# Fitting a nanobody to a bacterial toxin 28 domain

How can a binder cover a surface that mixes charged, polar and oily side chains? Burying the oily ones is favorable, but each polar group stripped of water needs a new partner. A largely helical site on a bacterial toxin 28 domain-containing protein from the Terrabacteria group poses this problem. Nothing here has been made or tested; structures and binding effects alike are predictions.

Target sequence: MKNQQLVATKAVDKVDDVTNVNDPYNIAKQGGKHSGFYNEYAKKPDSQIRKGIESINKQISEHQKKIEAPQKFIPDFDNLDPRQQKALPDKWQSGINRQSEQKTISSSAKLIS

Starting nanobody: QVQLVESGGGLVQAGGSLRLSCAASGRTDSIDVIGWFRQAPGKERDIVAAINTLANTTYYADSVKGRFTISRDNAKNTVYLQMNSLKPEDTAVYYCNALSSDPVTGRVYDSWGQGTQVTVSS

This is the structural model for those sequences.
Amino acid sequence: MKNQQLVATKAVDKVDDVTNVNDPYNIAKQGGKHSGFYNEYAKKPDSQIRKGIESINKQISEHQKKIEAPQKFIPDFDNLDPRQQKALPDKWQSGINRQSEQKTISSSAKLIS
Amino acid sequence: QVQLVESGGGLVQAGGSLRLSCAASGRTDSIDVIGWFRQAPGKERDIVAAINTLANTTYYADSVKGRFTISRDNAKNTVYLQMNSLKPEDTAVYYCNALSSDPVTGRVYDSWGQGTQVTVSS
């Protein structure tokens, strides 16, 4: 469930101000975070946008698997320093968050094609 | 593996209102984007309005902004298009469309409804 944008502005469902201001697509289109990704990617042909979304889906799935069972991917995970045991899943989650924003950008760009 | 069924189309006078419904079934948790396209006779199918479920954001074509509102009821897996201040140029077949990601394979696919006719008389 995607609540992070809503958490920052929960009181503001007066229809439209929350959904457009914090939208990764509009932020990237206006020169903000991920603007380089938007400028190169969002105007590609439909088939390339679809392939990009499929690649992002696979990367998110792989990070999720690492978070669910780190021992399968990191030998001796249970014996690592506890700070490393926290930092690795946090890094994988940060990757998922970035990739989810890029997926939003690609999916929204597909609407106009 | 997503099925979409539109309803609510019909004949309405200019200036009137109509609400379309799109009932989604099947793997509805795989839907990334859902919304409405329309096709007038002799024209290409064009976007009307959509919801990106990943960011819970909406898009409207310029020609319908301020007159149409898209919304959804997650408990019923249904998306609505409230169409106000209808004009004869809004006459078209309206289609529900979903862009989905398969959670196992990651493949991206479209699903389309059968369409519902909206006719706006002057």

Numbering runs sequentially along each chain, without an antibody scheme; CDR1, CDR2 and CDR3 are the nanobody's binding loops. Each design is built from and compared with the working design, the best so far.

## A55E+T57R

Predicted affinity following A55E+T57R decreases sharply. In CDR2, Ala55 grazes the target and Thr57 rests against target Asp23. Arginine might seem a natural partner for that acid, but no reliable binding arrangement emerges, and neither substitution can be blamed individually.

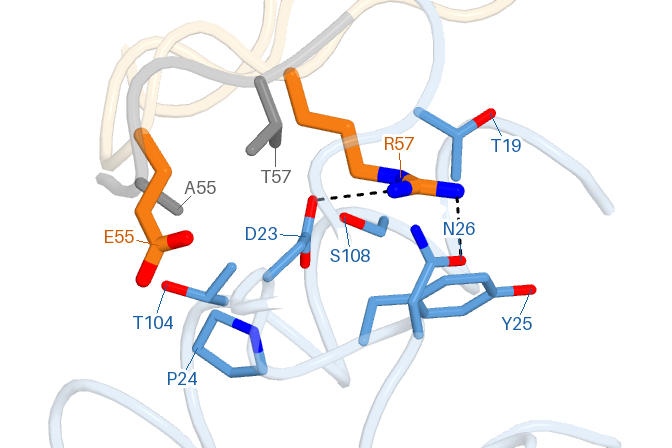
A55E+T57R near target Asp23, Pro24 and Thr104, with old side chains gray, new ones orange and target residues blue. Dashes in these pictures mark polar contacts in a single prediction; the text goes by what most predictions agree on, which may be fewer bonds.

## D32F

Once D32F is made, the modelled interaction is severely undermined. Asp32 in CDR1 forms a salt bridge, a pairing of opposite charges, with target Lys103. Phenylalanine cannot supply that charge, which probably explains why the binder finds no convincing placement.

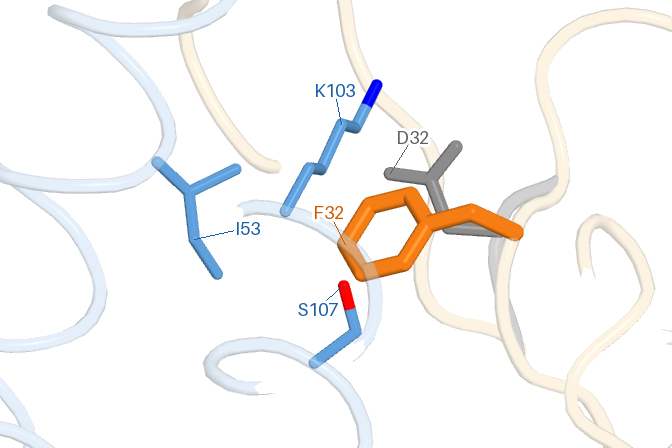
D32F laid onto the earlier pose, near target Lys103 and Ser107.

## D32N+R107K

Consider D32N+R107K, which is expected to worsen binding greatly. Asparagine keeps the shape of binder Asp32 without the charge that attracts target Lys103, while Arg107 in CDR3 only brushes target Glu54. The complex becomes uncertain, with the lost charge the likelier cause.

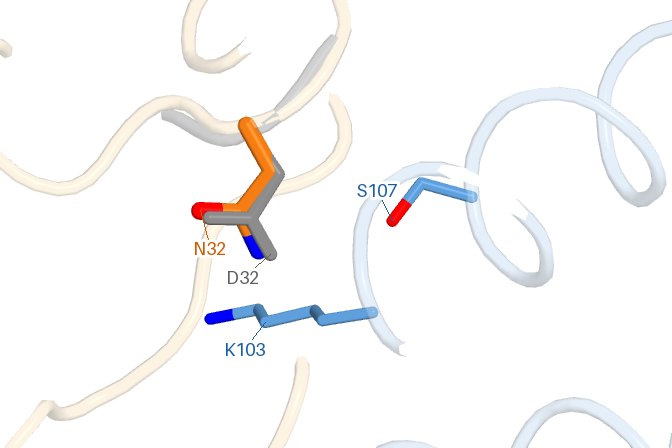
D32N laid onto the earlier pose, beside target Lys103 and Ser107.

## N56F+L99Q

For N56F+L99Q, computed affinity is badly compromised. Asn56 in CDR2 hardly reaches target Thr19, whereas Leu99 in CDR3 lies against target Lys110. Either added bulk or lost hydrophobic contact could matter, but no dependable structure is available to say which.

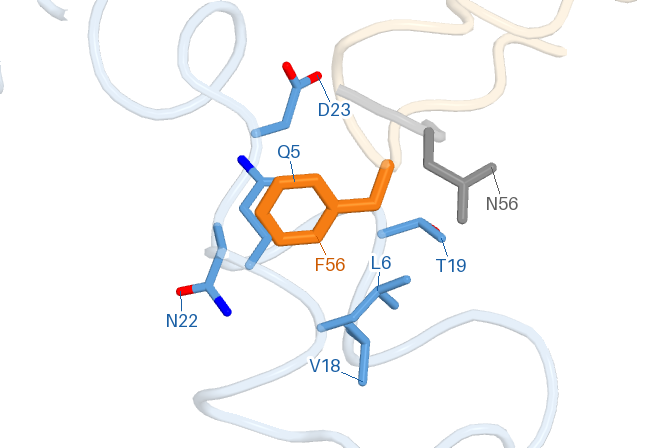
N56F laid onto the earlier pose, near target Thr19 and Asp23.

## A55M+Y109T

The predicted verdict on A55M+Y109T is that binding holds about steady. Binder Met55 reaches target Pro24, Ser100, Glu101 and Thr104, and binder Tyr59 gains hydrogen bonds. CDR3 position 109 skims target Arg50 before and after. The extra contacts bring no clear benefit, so the starting design stays.

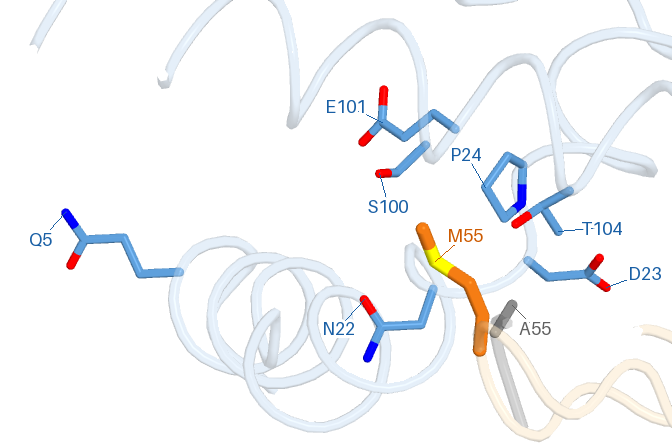
A55M near target Pro24, Ser100, Glu101 and Thr104.

## S101T+G106N

Modelled affinity following S101T+G106N increases. In CDR3, Thr101 keeps serine's hydrogen bonds to target Asn57 and Lys103 and adds packing against that asparagine. Binder Asn106 retains the backbone hydrogen bond to target Asn57, and now packs against both it and Lys58. The pair plausibly fills space while preserving polar partners, and both substitutions enter the working design.

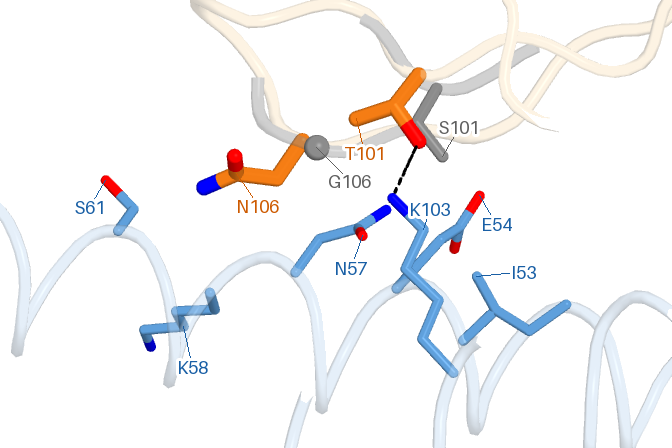
S101T+G106N beside target Asn57, Lys58 and Lys103.

## Y59V+N106Q

With Y59V+N106Q, the predicted interaction is strengthened. In CDR2, Val59 trades tyrosine's contact with target Ile112 for Tyr25 and Leu111, suitable company for a hydrophobic side chain. The longer binder Gln106 extends its contacts to target Ser61, and binder Thr57 gains a hydrogen bond to target Asp23. The credit cannot be divided; both substitutions are carried forward.

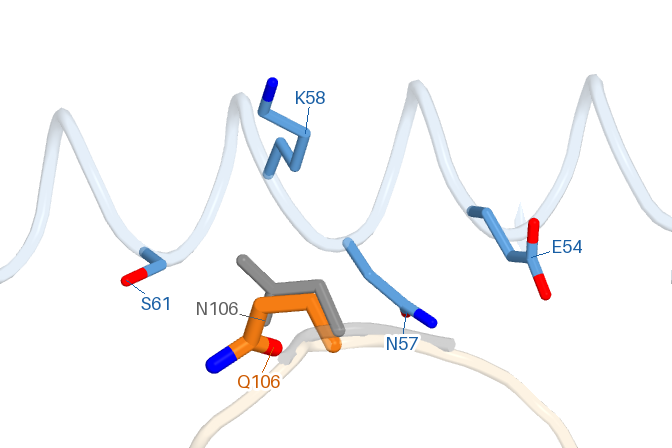
N106Q alongside target Asn57, Lys58 and Ser61.

## D32N+N52V

Next comes D32N+N52V, expected to weaken binding substantially. Binder Asn32 offers target Lys103 a hydrogen bond in place of the salt bridge. In CDR2, Asn52 hydrogen-bonds to target Ser107, Ser108 and the Thr104 backbone; valine merely touches those residues. The binder shifts, and either polar loss could be responsible.

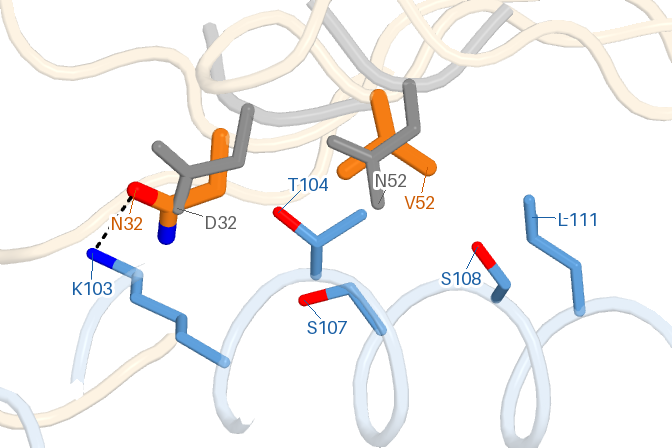
D32N+N52V near target Lys103, Thr104, Ser107 and Ser108.

## N52Y+Y109F

For N52Y+Y109F, predicted affinity is heavily compromised, and no trustworthy complex forms. Binder Tyr109 is peripheral, so suspicion falls on position 52, where a bulky ring probably cannot reproduce asparagine's compact hydrogen bonding.

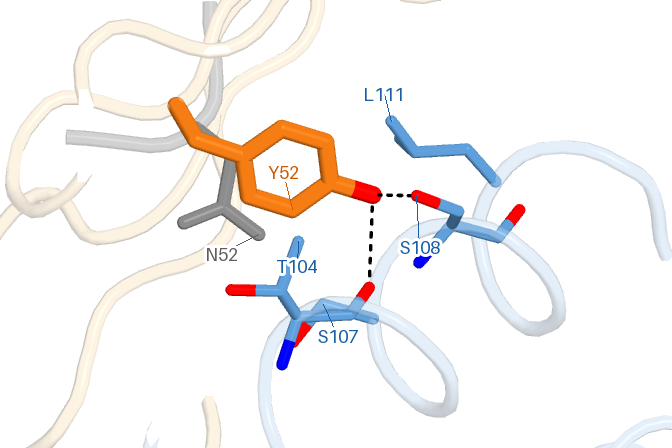
N52Y near target Thr104, Ser107 and Ser108.

## T101S+D110N

The computed verdict on T101S+D110N is much worse binding. In CDR3, Asp110 pairs with target Arg50; neutral Asn110 instead bonds to the target's Ile112 backbone as the binder adopts a different orientation. Binder Ser101 keeps only target Asn57. Because serine serves adequately in the starting design, the lost charge seems the larger problem.

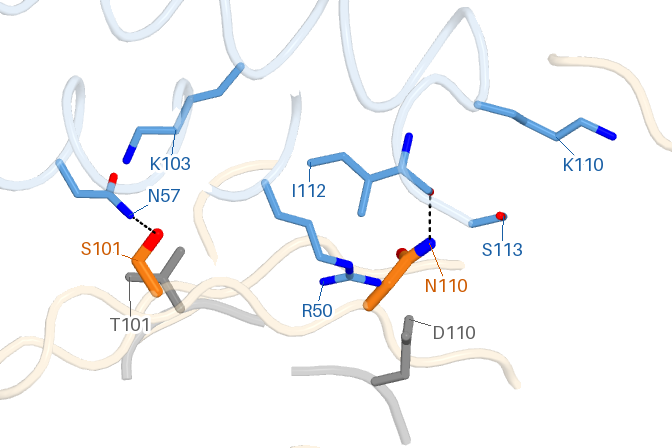
T101S+D110N with target Arg50, Asn57, Lys103 and Ile112.

## D32S

Predicted affinity following D32S falls steeply. Binder Ser32 makes no lasting target contact, and the nanobody docks differently. Since even a small polar replacement fares poorly, the charge pairing with target Lys103 appears to be what matters.

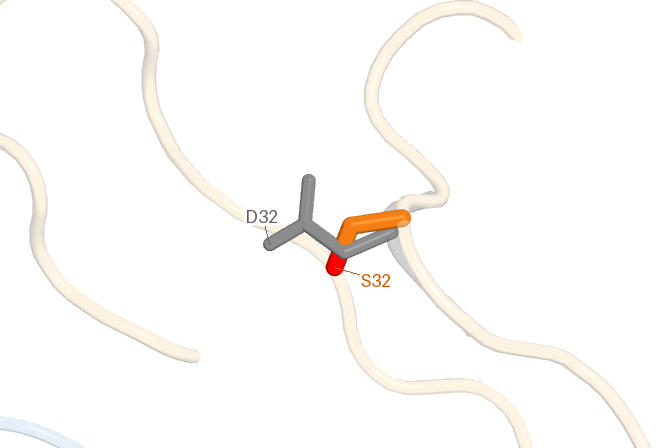
D32S, with the old binder laid onto the new pose and no target residue close enough to draw.

## N52L

Once N52L is made, the modelled interaction is greatly weakened. Binder Leu52 still touches target Thr104 and Ser108, but asparagine's hydrogen bonds vanish, and binder Val59 loses target Leu111. Leucine is of roughly similar size, so this lone substitution suggests that the position needs the amide's chemistry.

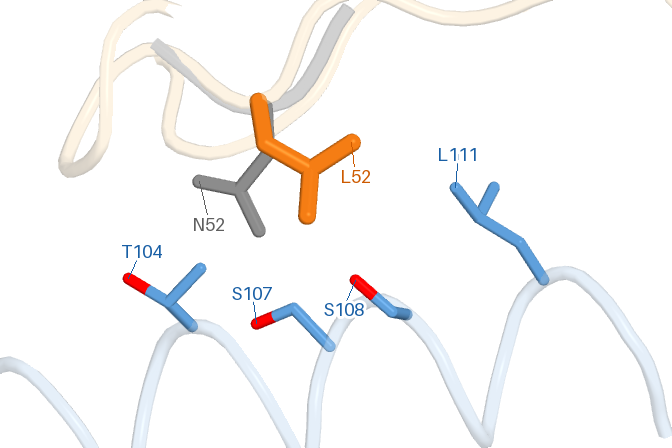
N52L beside target Thr104, Ser107 and Ser108.

## T57N

Consider T57N, which is predicted to improve binding greatly. Binder Asn57 gives up threonine's hydrogen bond to target Asp23 and its contact with Tyr25, but stays against Asp23 and bonds to target Ser108. The binder shifts, and its Leu54 regains contact with target Thr104. The amide may seat CDR2 better along the helix. This becomes the working design.

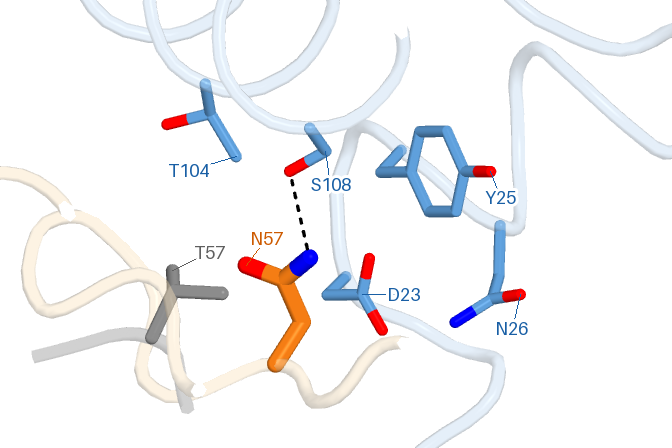
T57N among target Asp23, Tyr25 and Ser108.

## L54N+Q106F

For L54N+Q106F, expected affinity is severely compromised. Leu54 in CDR2 covers target Lys103 and Thr104, while binder Gln106 lies along target Asn57, Lys58 and Ser61. One substitution removes hydrophobic surface and the other brings a ring to a polar patch; either might explain the unresolved placement.

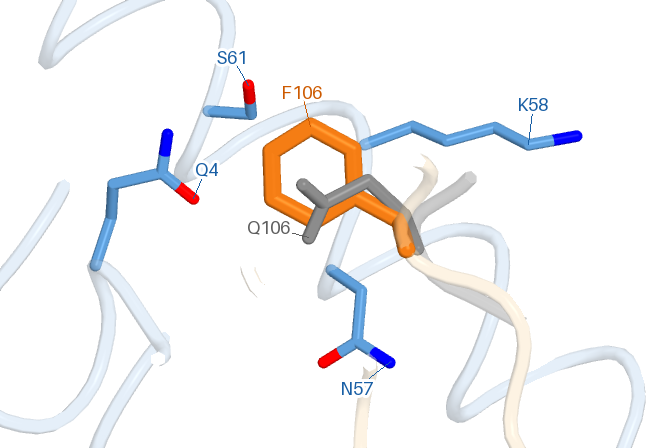
Q106F laid onto the earlier pose, near target Asn57, Lys58 and Ser61.

## D32R+D110L

The predicted verdict on D32R+D110L is far weaker binding, without a credible complex. The binder loses the acids that pair with target Lys103 and Arg50, and its new Arg32 would probably repel the lysine.

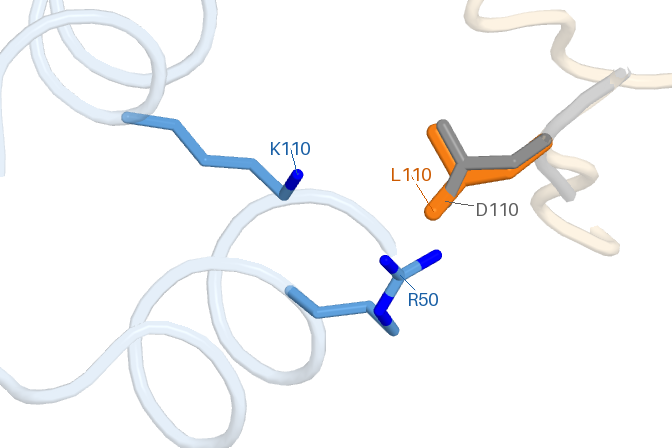
D110L laid onto the earlier pose, near target Arg50 and Lys110.

## T53S+T101A

Computed affinity following T53S+T101A drops sharply, and the docking becomes unreliable. Thr53 in CDR2 has no persistent target contact. Binder Ala101 lacks the hydroxyl that bonds to target Asn57 and Lys103, making it the likelier cause.

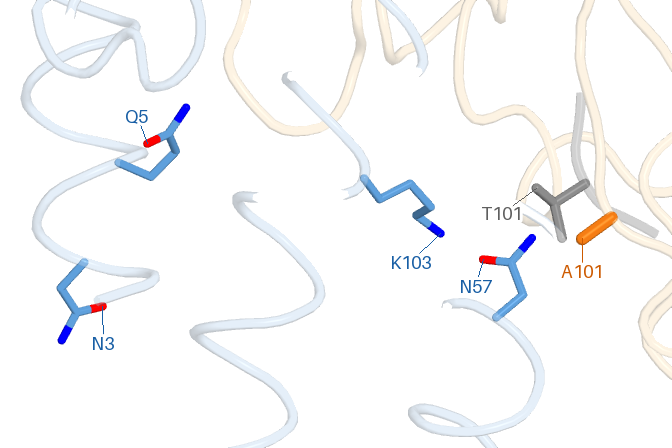
T101A near target Asn57 and Lys103.

## D29F+T53W

With D29F+T53W, the predicted interaction is badly undermined, leaving no well-defined complex. Neither Asp29 in CDR1 nor Thr53 in CDR2 steadily touches the target, so contacts do not explain this. Large rings may disturb the loops.

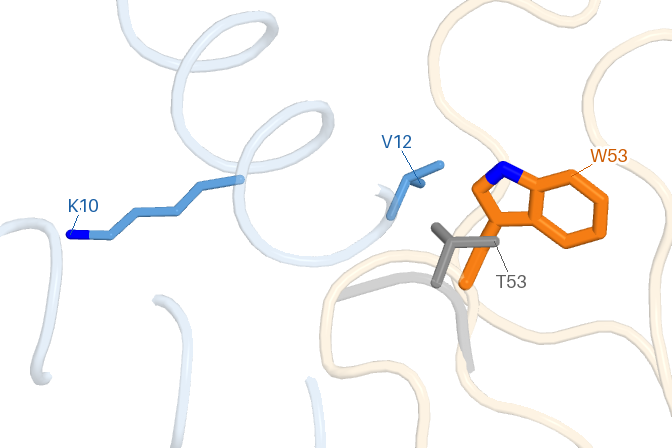
T53W near target Lys10 and Val12.

## P103T

Take P103T, which is expected to worsen binding. Neither residue at this CDR3 position maintains a target contact, so the interface offers no explanation. Proline's rigidity may help shape the loop.

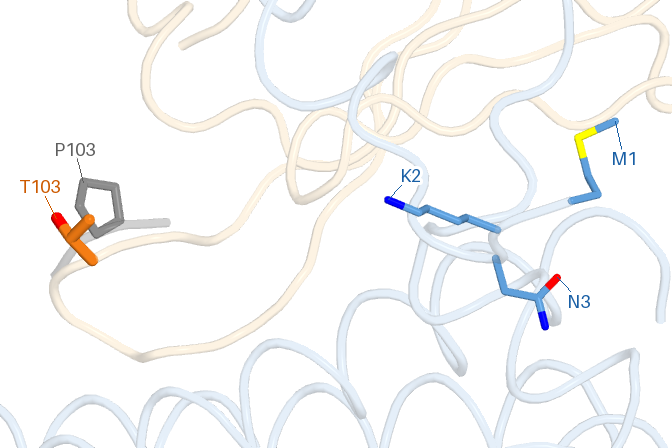
P103T near target Met1, Lys2 and Asn3.

## The resulting design

The best design carries T57N+Y59V+S101T+G106Q. Its interface is modelled with confidence, and its predicted binding is far better than the starting nanobody's.

Final sequence: QVQLVESGGGLVQAGGSLRLSCAASGRTDSIDVIGWFRQAPGKERDIVAAINTLANNTVYADSVKGRFTISRDNAKNTVYLQMNSLKPEDTAVYYCNALSTDPVTQRVYDSWGQGTQVTVSS

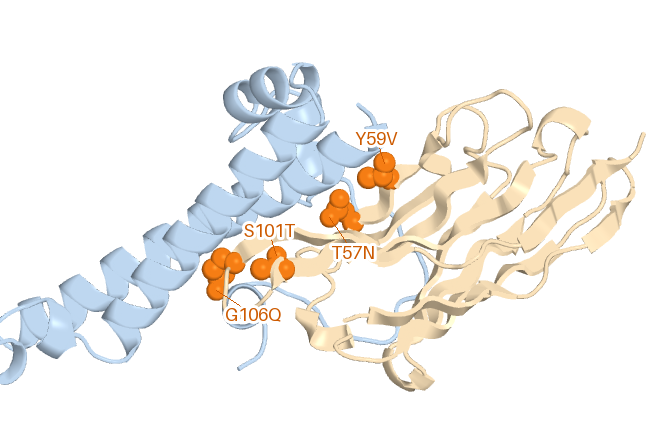
The whole final complex, with the target pale blue, the binder pale orange and side chains that differ from the start as orange spheres.

## What this target wants

The predictions favor acids at binder positions 32 and 110, facing target Lys103 and Arg50, with the evidence firmer for 32. They favor compact hydrogen-bonding side chains along the helices: binder Asn52 and Asn57 toward target Ser108, and binder Thr101 between target Asn57 and Lys103. Binder Gln106 suits the neighboring polar patch, though it is never assessed alone.

Hydrophobic contact belongs around target Leu111, which the binder covers with Val33, Phe37, Ile47, Ala50 and Val59. Binder Leu54, Leu99 and Val108 extend the packing to target Thr104, Lys110 and Ile53, respectively.

The models argue against neutralizing the two acids, exchanging polar contacts for hydrophobic bulk, or assuming that a loop residue such as binder Pro103 is free to change because it makes no steady contact.